# Substitutions in a nanobody against a DUF4258 domain-containing protein

The target was a DUF4258 domain-containing protein from Actinomycetota.

Target sequence: MTADYNFTVAGLRRVLSRDLSPAAVWQVLGSDRRVIRRADPYVLVIGISDTGDYLAVLVQPAGEDDGEDLGWDVVDARPLDEQEREAFNKITGRTP

Starting nanobody, numbered sequentially rather than by an antibody scheme: EVQLVESGGGLVQAGGSLRLSCVASGINLDRRLLAWYRQPPGNERDWVATIFEGRTYYADSVKGRFTVSRDNAKNTLYLQMNSLEPEDTATYYCWDVFYNIWGQGTLVTVSS

Co-folded model of the target and the binder:
């Protein structure tokens, strides 16, 4: 159902330094309406939190332990600017 | 304004080498998550390489032939391309992944 996400130490620090809540980050990662950009092994997940915050969330594979995937680590996140929010809404069919 | 500008593309014979440059203005490339992508004629953009905080990653099709590097003093990202094949023909783009900033691209044509 849901992918396993965790913060790296640096990722949590970066998110908090931008005054973003970890809950909003989780909400974006679990959102039905997301835009995905890839630069392997990194993935950028763009979405909207339950409170309406538009975020870009950067994740990487957490690796494997004895052949089992450990899920994804959140390494950074940031809010979208106005132009980016407009583009997201256009791509996903969302009205303001 | 933030810009990324690619250069160094051209016509090269198969087996040859070429170095692409991506010069940034308005942002500092140091430690940023950067990628090279390429778009073959009539096709979608394909991932080529990633550099983040000194770590580098390559698509299987270019491993061992292409090398990405960063010169912080010149605020420039490089892609060194060796042992070029006709299948490497594409417009090459540099991309600041996290901030979603693309260059306008530079064309590489590899002739047999």
């Amino acid at each position: 159902m849901t992918a396993d996400y965790n913060f790296t130490v640096a990722g949590l620090r970066r998110v908090l330094s931008r005054d973003l809540s970890p809950a909003a980050v989780w909400q974006v990662l679990g959102s039905d309406r997301r835009v995905i950009r890839r630069a392997d092994p990194y993935v950028l997940v763009i979405g909207i939190s339950d409170t309406g915050d538009y975020l870009a969330v950067l994740v990487q594979p957490a690796g494997e332990d004895d052949g089992e995937d450990l899920g994804w680590d959140v390494v950074d996140a940031r809010p979208l600017d106005e132009q980016e929010r407009e583009a997201f809404n256009k791509i996903t069919g969302r009205t303001p | 304004e933030v810009q990324l500008v690619e250069s160094g593309g051209g016509l090269v014979q198969a087996g040859g080498s070429l170095r692409l440059s991506c010069v940034a203005s308005g942002i500092n490339l140091d430690r940023r998550l950067l990628a090279w992508y390429r778009q073959p004629p009539g096709n979608e953009r394909d991932w080529v390489a990633t550099i983040f905080e000194g770590r580098t990653y390559y698509a299987d099709s270019v491993k061992g032939r292409f090398t990405v590097s960063r010169d912080n003093a010149k605020n420039t990202l490089y892609l060194q391309m060796n042992s070029l094949e006709p299948e490497d023909t594409a417009t090459y783009y540099c991309w600041d992944v996290f901030y979603n900033i693309w260059g306008q691209g530079t064309l590489v044509t590899v002739s047999s």

All structures and outcomes here are computed predictions, and none was checked by experiment.

## F98L

F98L was predicted to be deleterious relative to its parent, the starting nanobody. In CDR3, Phe98 had rested against target Leu44, Leu58 and Asp76 through Arg78, with a backbone hydrogen bond to Arg78. Leu98 met target Ile46 and Glu84 instead, and the pose shifted, costing binder Thr50 its hydrogen bond to the target Asp40 backbone. The smaller side chain probably replaced the ring's broad surface poorly.

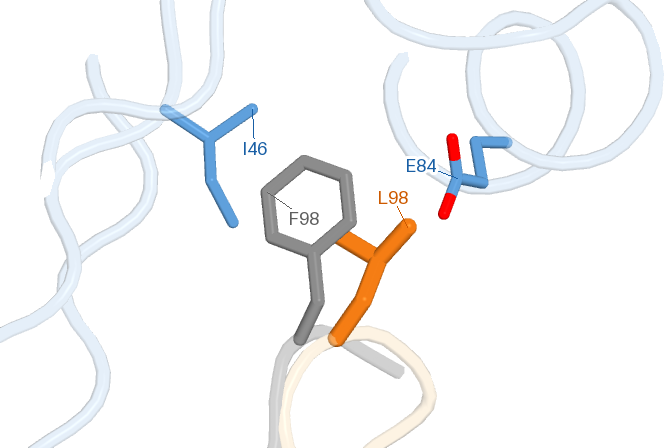
F98L near target Ile46 and Glu84, with the old side chain gray, the new one orange and target residues blue. Each close-up shows one of several predicted models, with close polar atoms joined by dashes; the text goes by what most predictions agree on, which may be fewer bonds.

## L33D + E53I + Y57W

This variant was a poorer predicted binder. Asp33 in CDR1 traded leucine's contacts with target Tyr42 and Leu58 for Leu44 and a salt bridge to Arg78. In CDR2, Ile53 gave up glutamate's salt bridge to target Arg14, while Trp57 kept target Tyr42 but exchanged Pro41 for Leu58. The new interactions apparently did not repay the losses, which again included the Thr50 hydrogen bond.

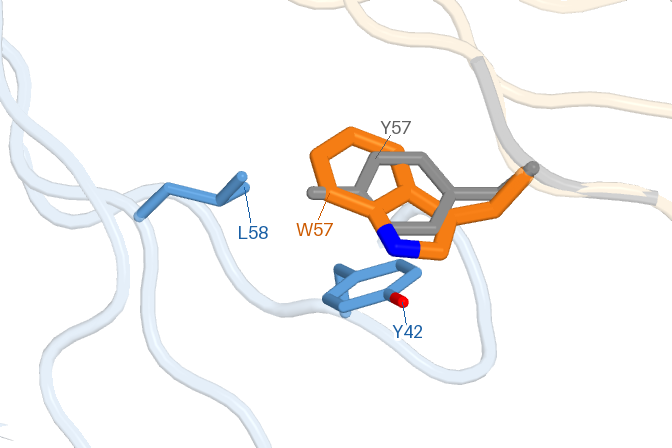
Y57W beside target Tyr42 and Leu58.

## Y57F + F98W + Y99L

Together these substitutions were predicted to be damaging. Phe57 preserved tyrosine's contacts with target Pro41 and Tyr42. The larger changes were in CDR3, where Trp98 moved to target Ile46 and Glu84, and Leu99 touched Glu84 where tyrosine had lain against Arg78. That rearrangement is a plausible cause, though no substitution was isolated.

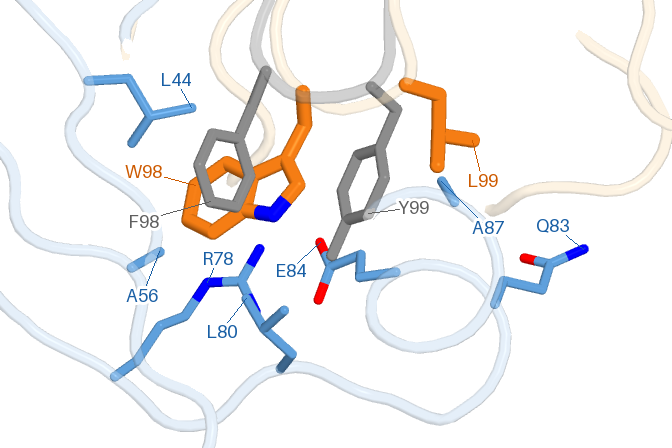
F98W and Y99L amid target residues including Leu44, Arg78 and Glu84.

## L33I + F98M + N100Q

The model predicted weaker binding for this combination. Ile33 moved from target Tyr42 and Leu58 to Leu44, flexible Met98 settled against target Ile46, Leu80 and Glu84, and Gln100 stayed by target Arg37. Although the substitutions were chemically mild, the pose shifted and binder Thr50 and Tyr57 lost contacts along the target's Asp40 to Tyr42 stretch, which may explain the decline.

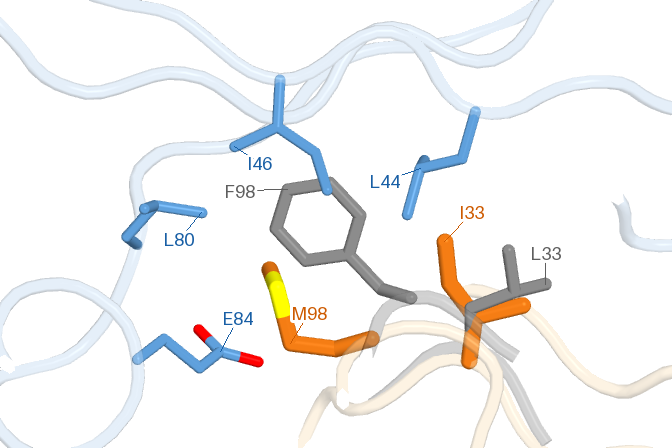
F98M and L33I with target Leu44, Ile46, Leu80 and Glu84.

## Y57H + F98Q + Y99L

These changes were predicted to be deleterious. His57 retained the contacts with target Pro41 and Tyr42 and added a hydrogen bond to Tyr42. Gln98 kept Leu44 from the ring's former surroundings, its backbone now bonding to target Arg37, and Leu99 went from target Arg78 to Glu84. A polar amide probably suited this partly hydrophobic surface less well than phenylalanine.

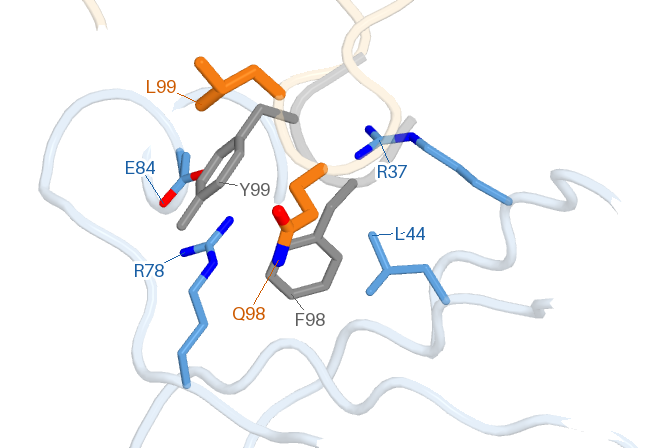
F98Q and Y99L near target Arg37, Leu44, Arg78 and Glu84.

## F52Y

F52Y was a better predicted binder and became the parent. Phe52 in CDR2 had leaned on target Tyr42. Tyrosine kept that contact, reached target Leu58 and Asp76, and hydrogen-bonded to Asp76. The added hydroxyl likely explains the gain, since it offered the carboxylate a donor without sacrificing the ring. Binder Leu33 lost touch with Leu58, and in this parent's model Phe98 sat against target Leu44, Ile46, Leu80 and Glu84.

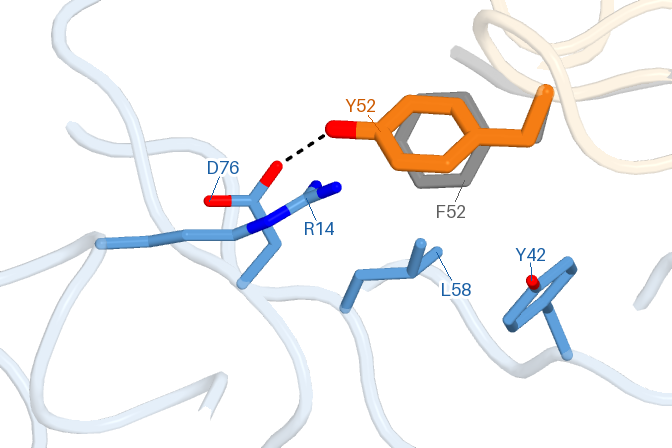
F52Y with target Arg14, Tyr42, Leu58 and Asp76.

## L33G + T50I + F98L

This set was predicted to be severely damaging, and the model could not place the nanobody reliably. In the parent, Leu33 had touched target Tyr42, Thr50 had bonded to the target Asp40 backbone, and Phe98 had covered the hydrophobic patch around Leu44. Removing a side chain, a hydroxyl and a ring together may have left too little to fix the orientation.

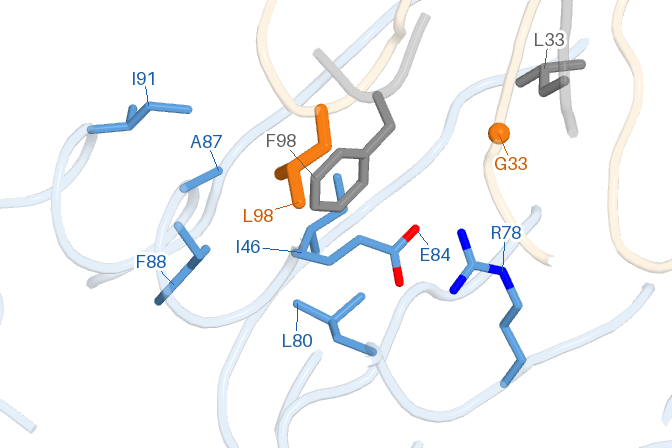
F98L and L33G with target residues including Ile46, Leu80 and Glu84.

## E53R + Y99L + N100D

The combination was predicted to be neutral, so the parent was kept. Glu53 had paired with target Arg14 while lying near the like-charged Asp76. Arg53 reversed this, pairing with Asp76 but approaching target Arg14 and Arg18, so either charge looked like a compromise. Leu99 exchanged target Ala87 for Gln83 and Glu84, and Asp100 touched target Arg37 without a salt bridge.

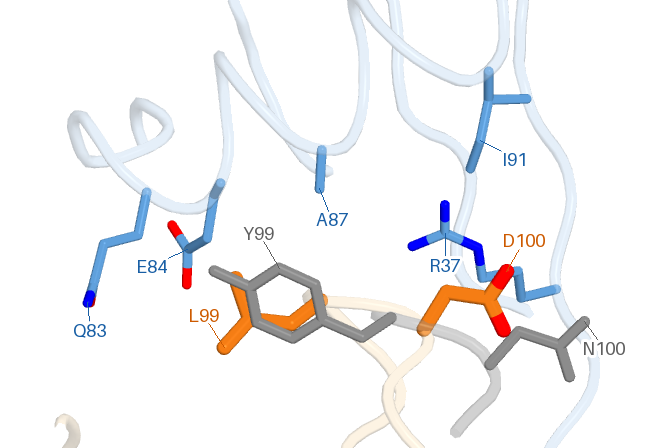
Y99L and N100D near target Arg37, Gln83, Glu84 and Ala87.

## I27L + Y57R + F98L

This variant was predicted to bind more weakly. Leu27 in CDR1, like isoleucine, only grazed target Gln83. Arg57 gained a salt bridge to target Glu64 but abandoned Tyr42, as did binder Leu33 and Tyr52. Leu98 also lost target Ile46 and Leu80. The new charge pair seemingly could not offset the thinner coverage of both patches.

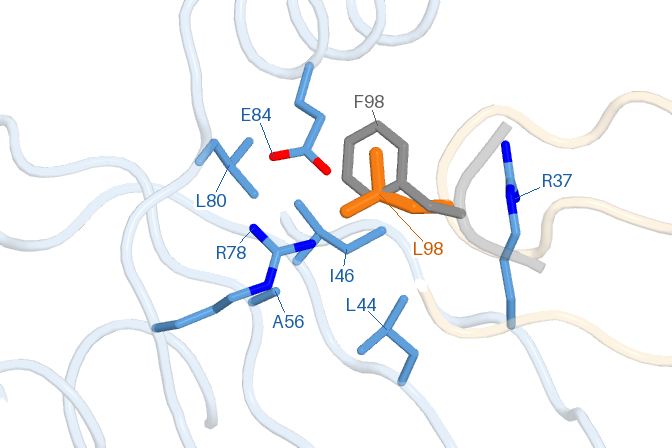
F98L among target residues including Leu44, Ile46, Leu80 and Glu84.

## Y57H + F98L + N100D

These substitutions were predicted to be advantageous, and all were carried forward. His57 matched tyrosine's contacts with target Pro41 and Tyr42, including the hydrogen bond. Leu98 kept target Leu44 and Glu84 but lost Ile46 and Leu80. Asp100, replacing a neutral amide, this time formed a salt bridge with target Arg37. That bridge may have outweighed the reduced contact at 98, but the credit cannot be assigned to one substitution.

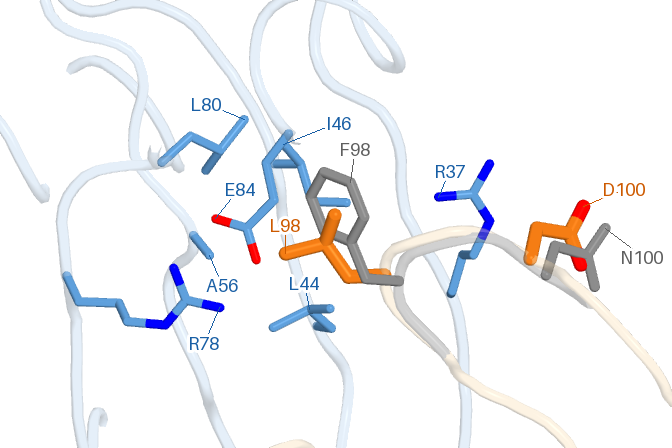
F98L and N100D with target residues including Arg37, Leu44 and Glu84.

## R32Y + E53Y + H57Y

The result was a much poorer predicted binder. Tyr32 in CDR1 still touched target Glu84 but could not make arginine's salt bridge. Tyr53 lost the bridge to target Arg14 and merely brushed Arg18 and Arg78. Tyr57 reproduced histidine's contacts, so the missing charge pairs are the likelier cause.

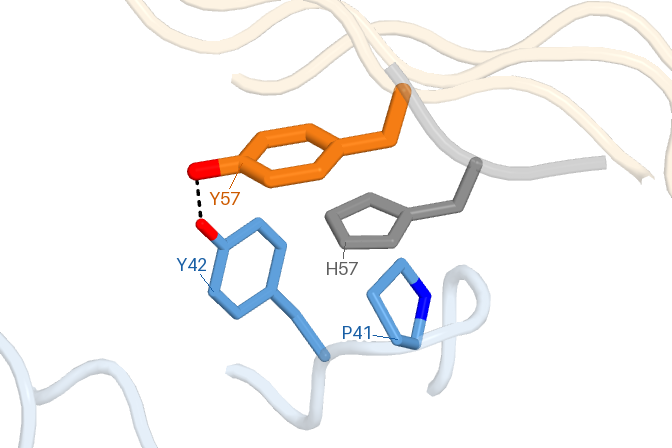
H57Y beside target Pro41 and Tyr42.

## A35V + T50Y + L98Q

This variant was predicted to be strongly deleterious and yielded no trustworthy binding geometry. Ala35 had made no steady target contact, Thr50 had fitted against target Asp40 and Tyr42, and Leu98 had touched target Leu44 and Glu84. Crowding at 50 or polarity at 98 could have been responsible, but there were no dependable new contacts to judge by.

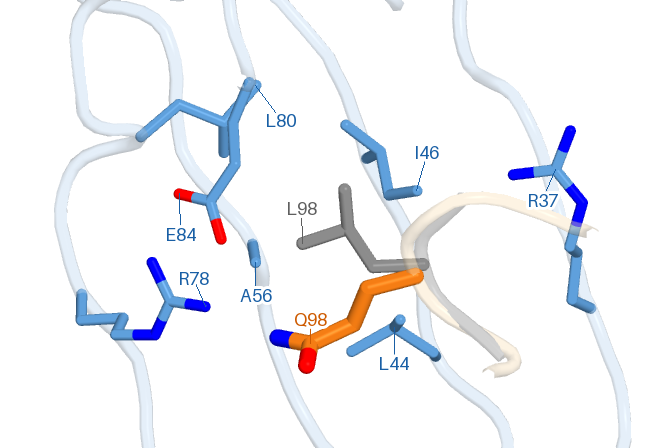
L98Q laid onto the parent's pose, near target Leu44, Ile46 and Glu84.

## G54D + R55K + L98F

Tighter binding was predicted for this variant, which became the parent. In CDR2, Asp54 had no steady target contact, just as glycine had none. Lys55 only skimmed target Tyr42 and no longer sat near the like-charged Arg14. The restored Phe98 regained target Ile46 and Leu80. Fuller hydrophobic coverage and less repulsion could both have contributed.

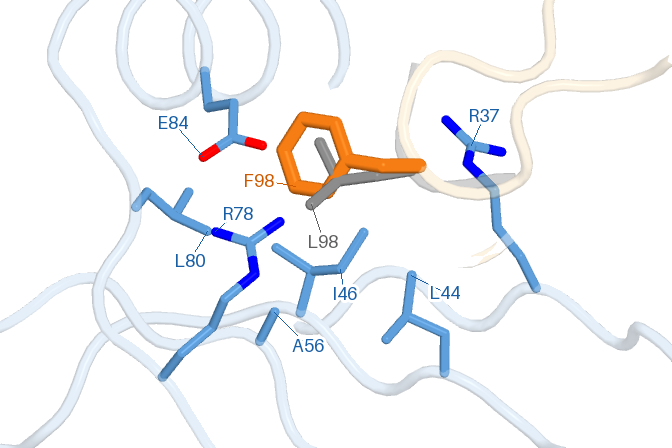
L98F with target residues including Leu44, Ile46, Leu80 and Glu84.

## R32K + Y52V + H57W

These changes were predicted to be highly damaging, leaving the binding mode unresolved. The parent's Arg32 had paired with target Glu84, Tyr52 had bonded to target Asp76, and His57 to target Tyr42. Valine has neither the reach nor the hydroxyl of Tyr52, making it a reasonable suspect, though the other substitutions may share the blame.

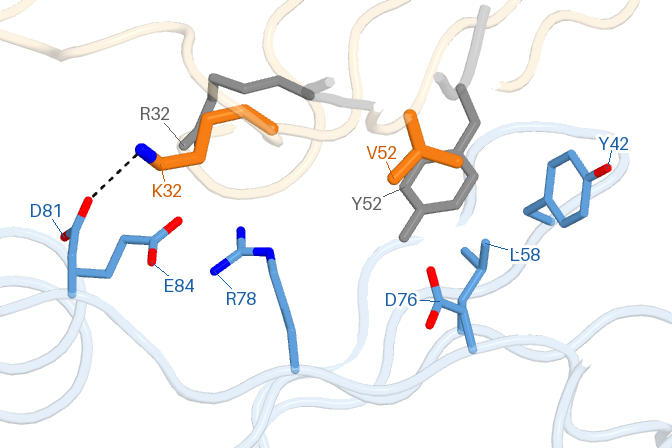
R32K and Y52V with target residues including Tyr42, Asp76 and Glu84.

## R32K

On its own, R32K was predicted to be deleterious. Arg32 had formed a salt bridge with target Glu84 despite lying near target Arg78, whereas Lys32 made only faint contact with either. Positive charge alone was apparently insufficient, perhaps because the bridge needed arginine's longer reach and broad guanidinium group.

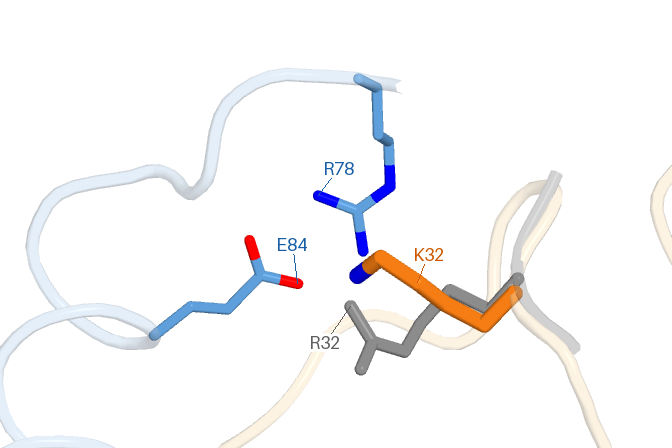
R32K near target Arg78 and Glu84.

## F98L + Y99N + D100E

This variant was predicted to bind far more weakly. Leu98 lost target Leu80. Tyr99 had lain along the target helix at Gln83, Glu84 and Ala87, and Asn99 replaced that with a hydrogen bond to Gln83. Glu100 preserved the bridge to target Arg37. Removing neighboring aromatic rings probably hurt, although the contacts do not fully explain the size of the drop.

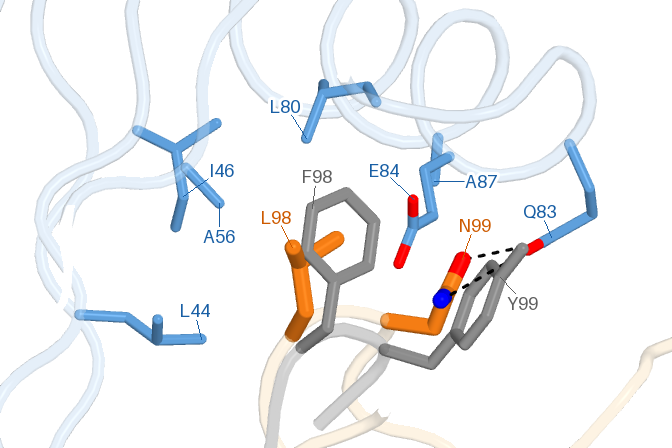
F98L and Y99N with target residues including Leu80, Gln83, Glu84 and Ala87.

## R32N + Y52H + Y99P

The combination was a poorer predicted binder. Asn32 traded the salt bridge to target Glu84 for a hydrogen bond to target Arg78, and Pro99 kept only Glu84 of tyrosine's helix contacts. Binder Glu53 also lost its bridge to target Arg14. His52 retained tyrosine's partners, including the bond to target Asp76, so the cost more likely arose elsewhere.

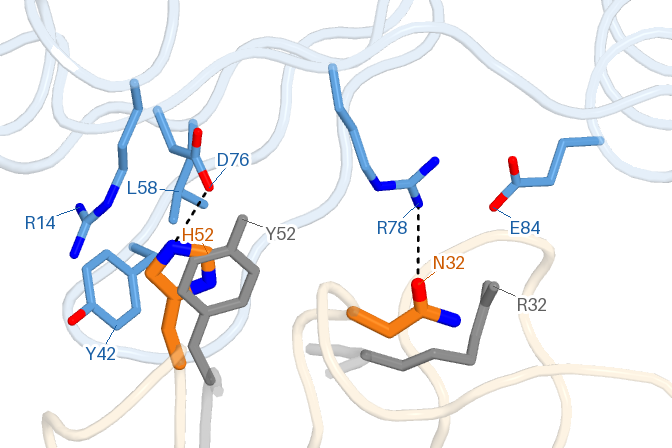
Y52H and R32N with target residues including Tyr42, Asp76, Arg78 and Glu84.

## The final design

The best design carried F52Y + G54D + R55K + Y57H + N100D, with Phe98 back as it began. It was a far better predicted binder than the starting nanobody, and its interface was modelled with confidence.

Final sequence: EVQLVESGGGLVQAGGSLRLSCVASGINLDRRLLAWYRQPPGNERDWVATIYEDKTHYADSVKGRFTVSRDNAKNTLYLQMNSLEPEDTATYYCWDVFYDIWGQGTLVTVSS

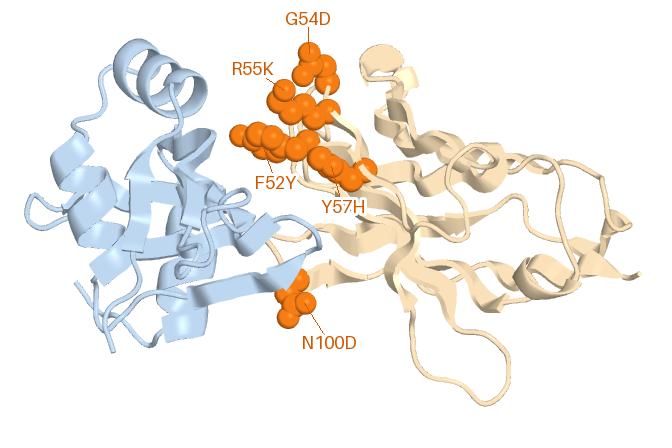
The whole final complex, with the target pale blue, the binder pale orange and side chains that differ from the start as orange spheres.

## What the predictions favor against this target

In CDR2, the predictions favored a ring with a hydrogen-bond donor at binder position 52, spanning target Tyr42, Leu58 and Asp76. Tyrosine there was the only gain isolated to one substitution. Histidine or tyrosine at binder 57 suited target Pro41 and Tyr42, and the small hydroxyl-bearing Thr50 suited the target Asp40 backbone, with binder Leu33 nearby against Tyr42 and Leu44.

In CDR3, phenylalanine was preferred at 98 for target Leu44, Ile46 and Leu80, although leucine was tolerated in one combination. Binder Tyr99 covered the target helix from Gln83 to Ala87, while Trp95 and Val97 lay along the target strand from Arg37 to Ala39.

The favored charge pairs were binder Arg32 with target Glu84, binder Asp100 with target Arg37 and, less clearly, binder Glu53 with target Arg14. The predictions argued against lysine at 32. With less certainty, because the substitutions came in groups, they also disfavored uncharged residues at 32 or 53, larger side chains at 50, valine at 52, glutamine at 98, and removing both CDR3 rings at 98 and 99.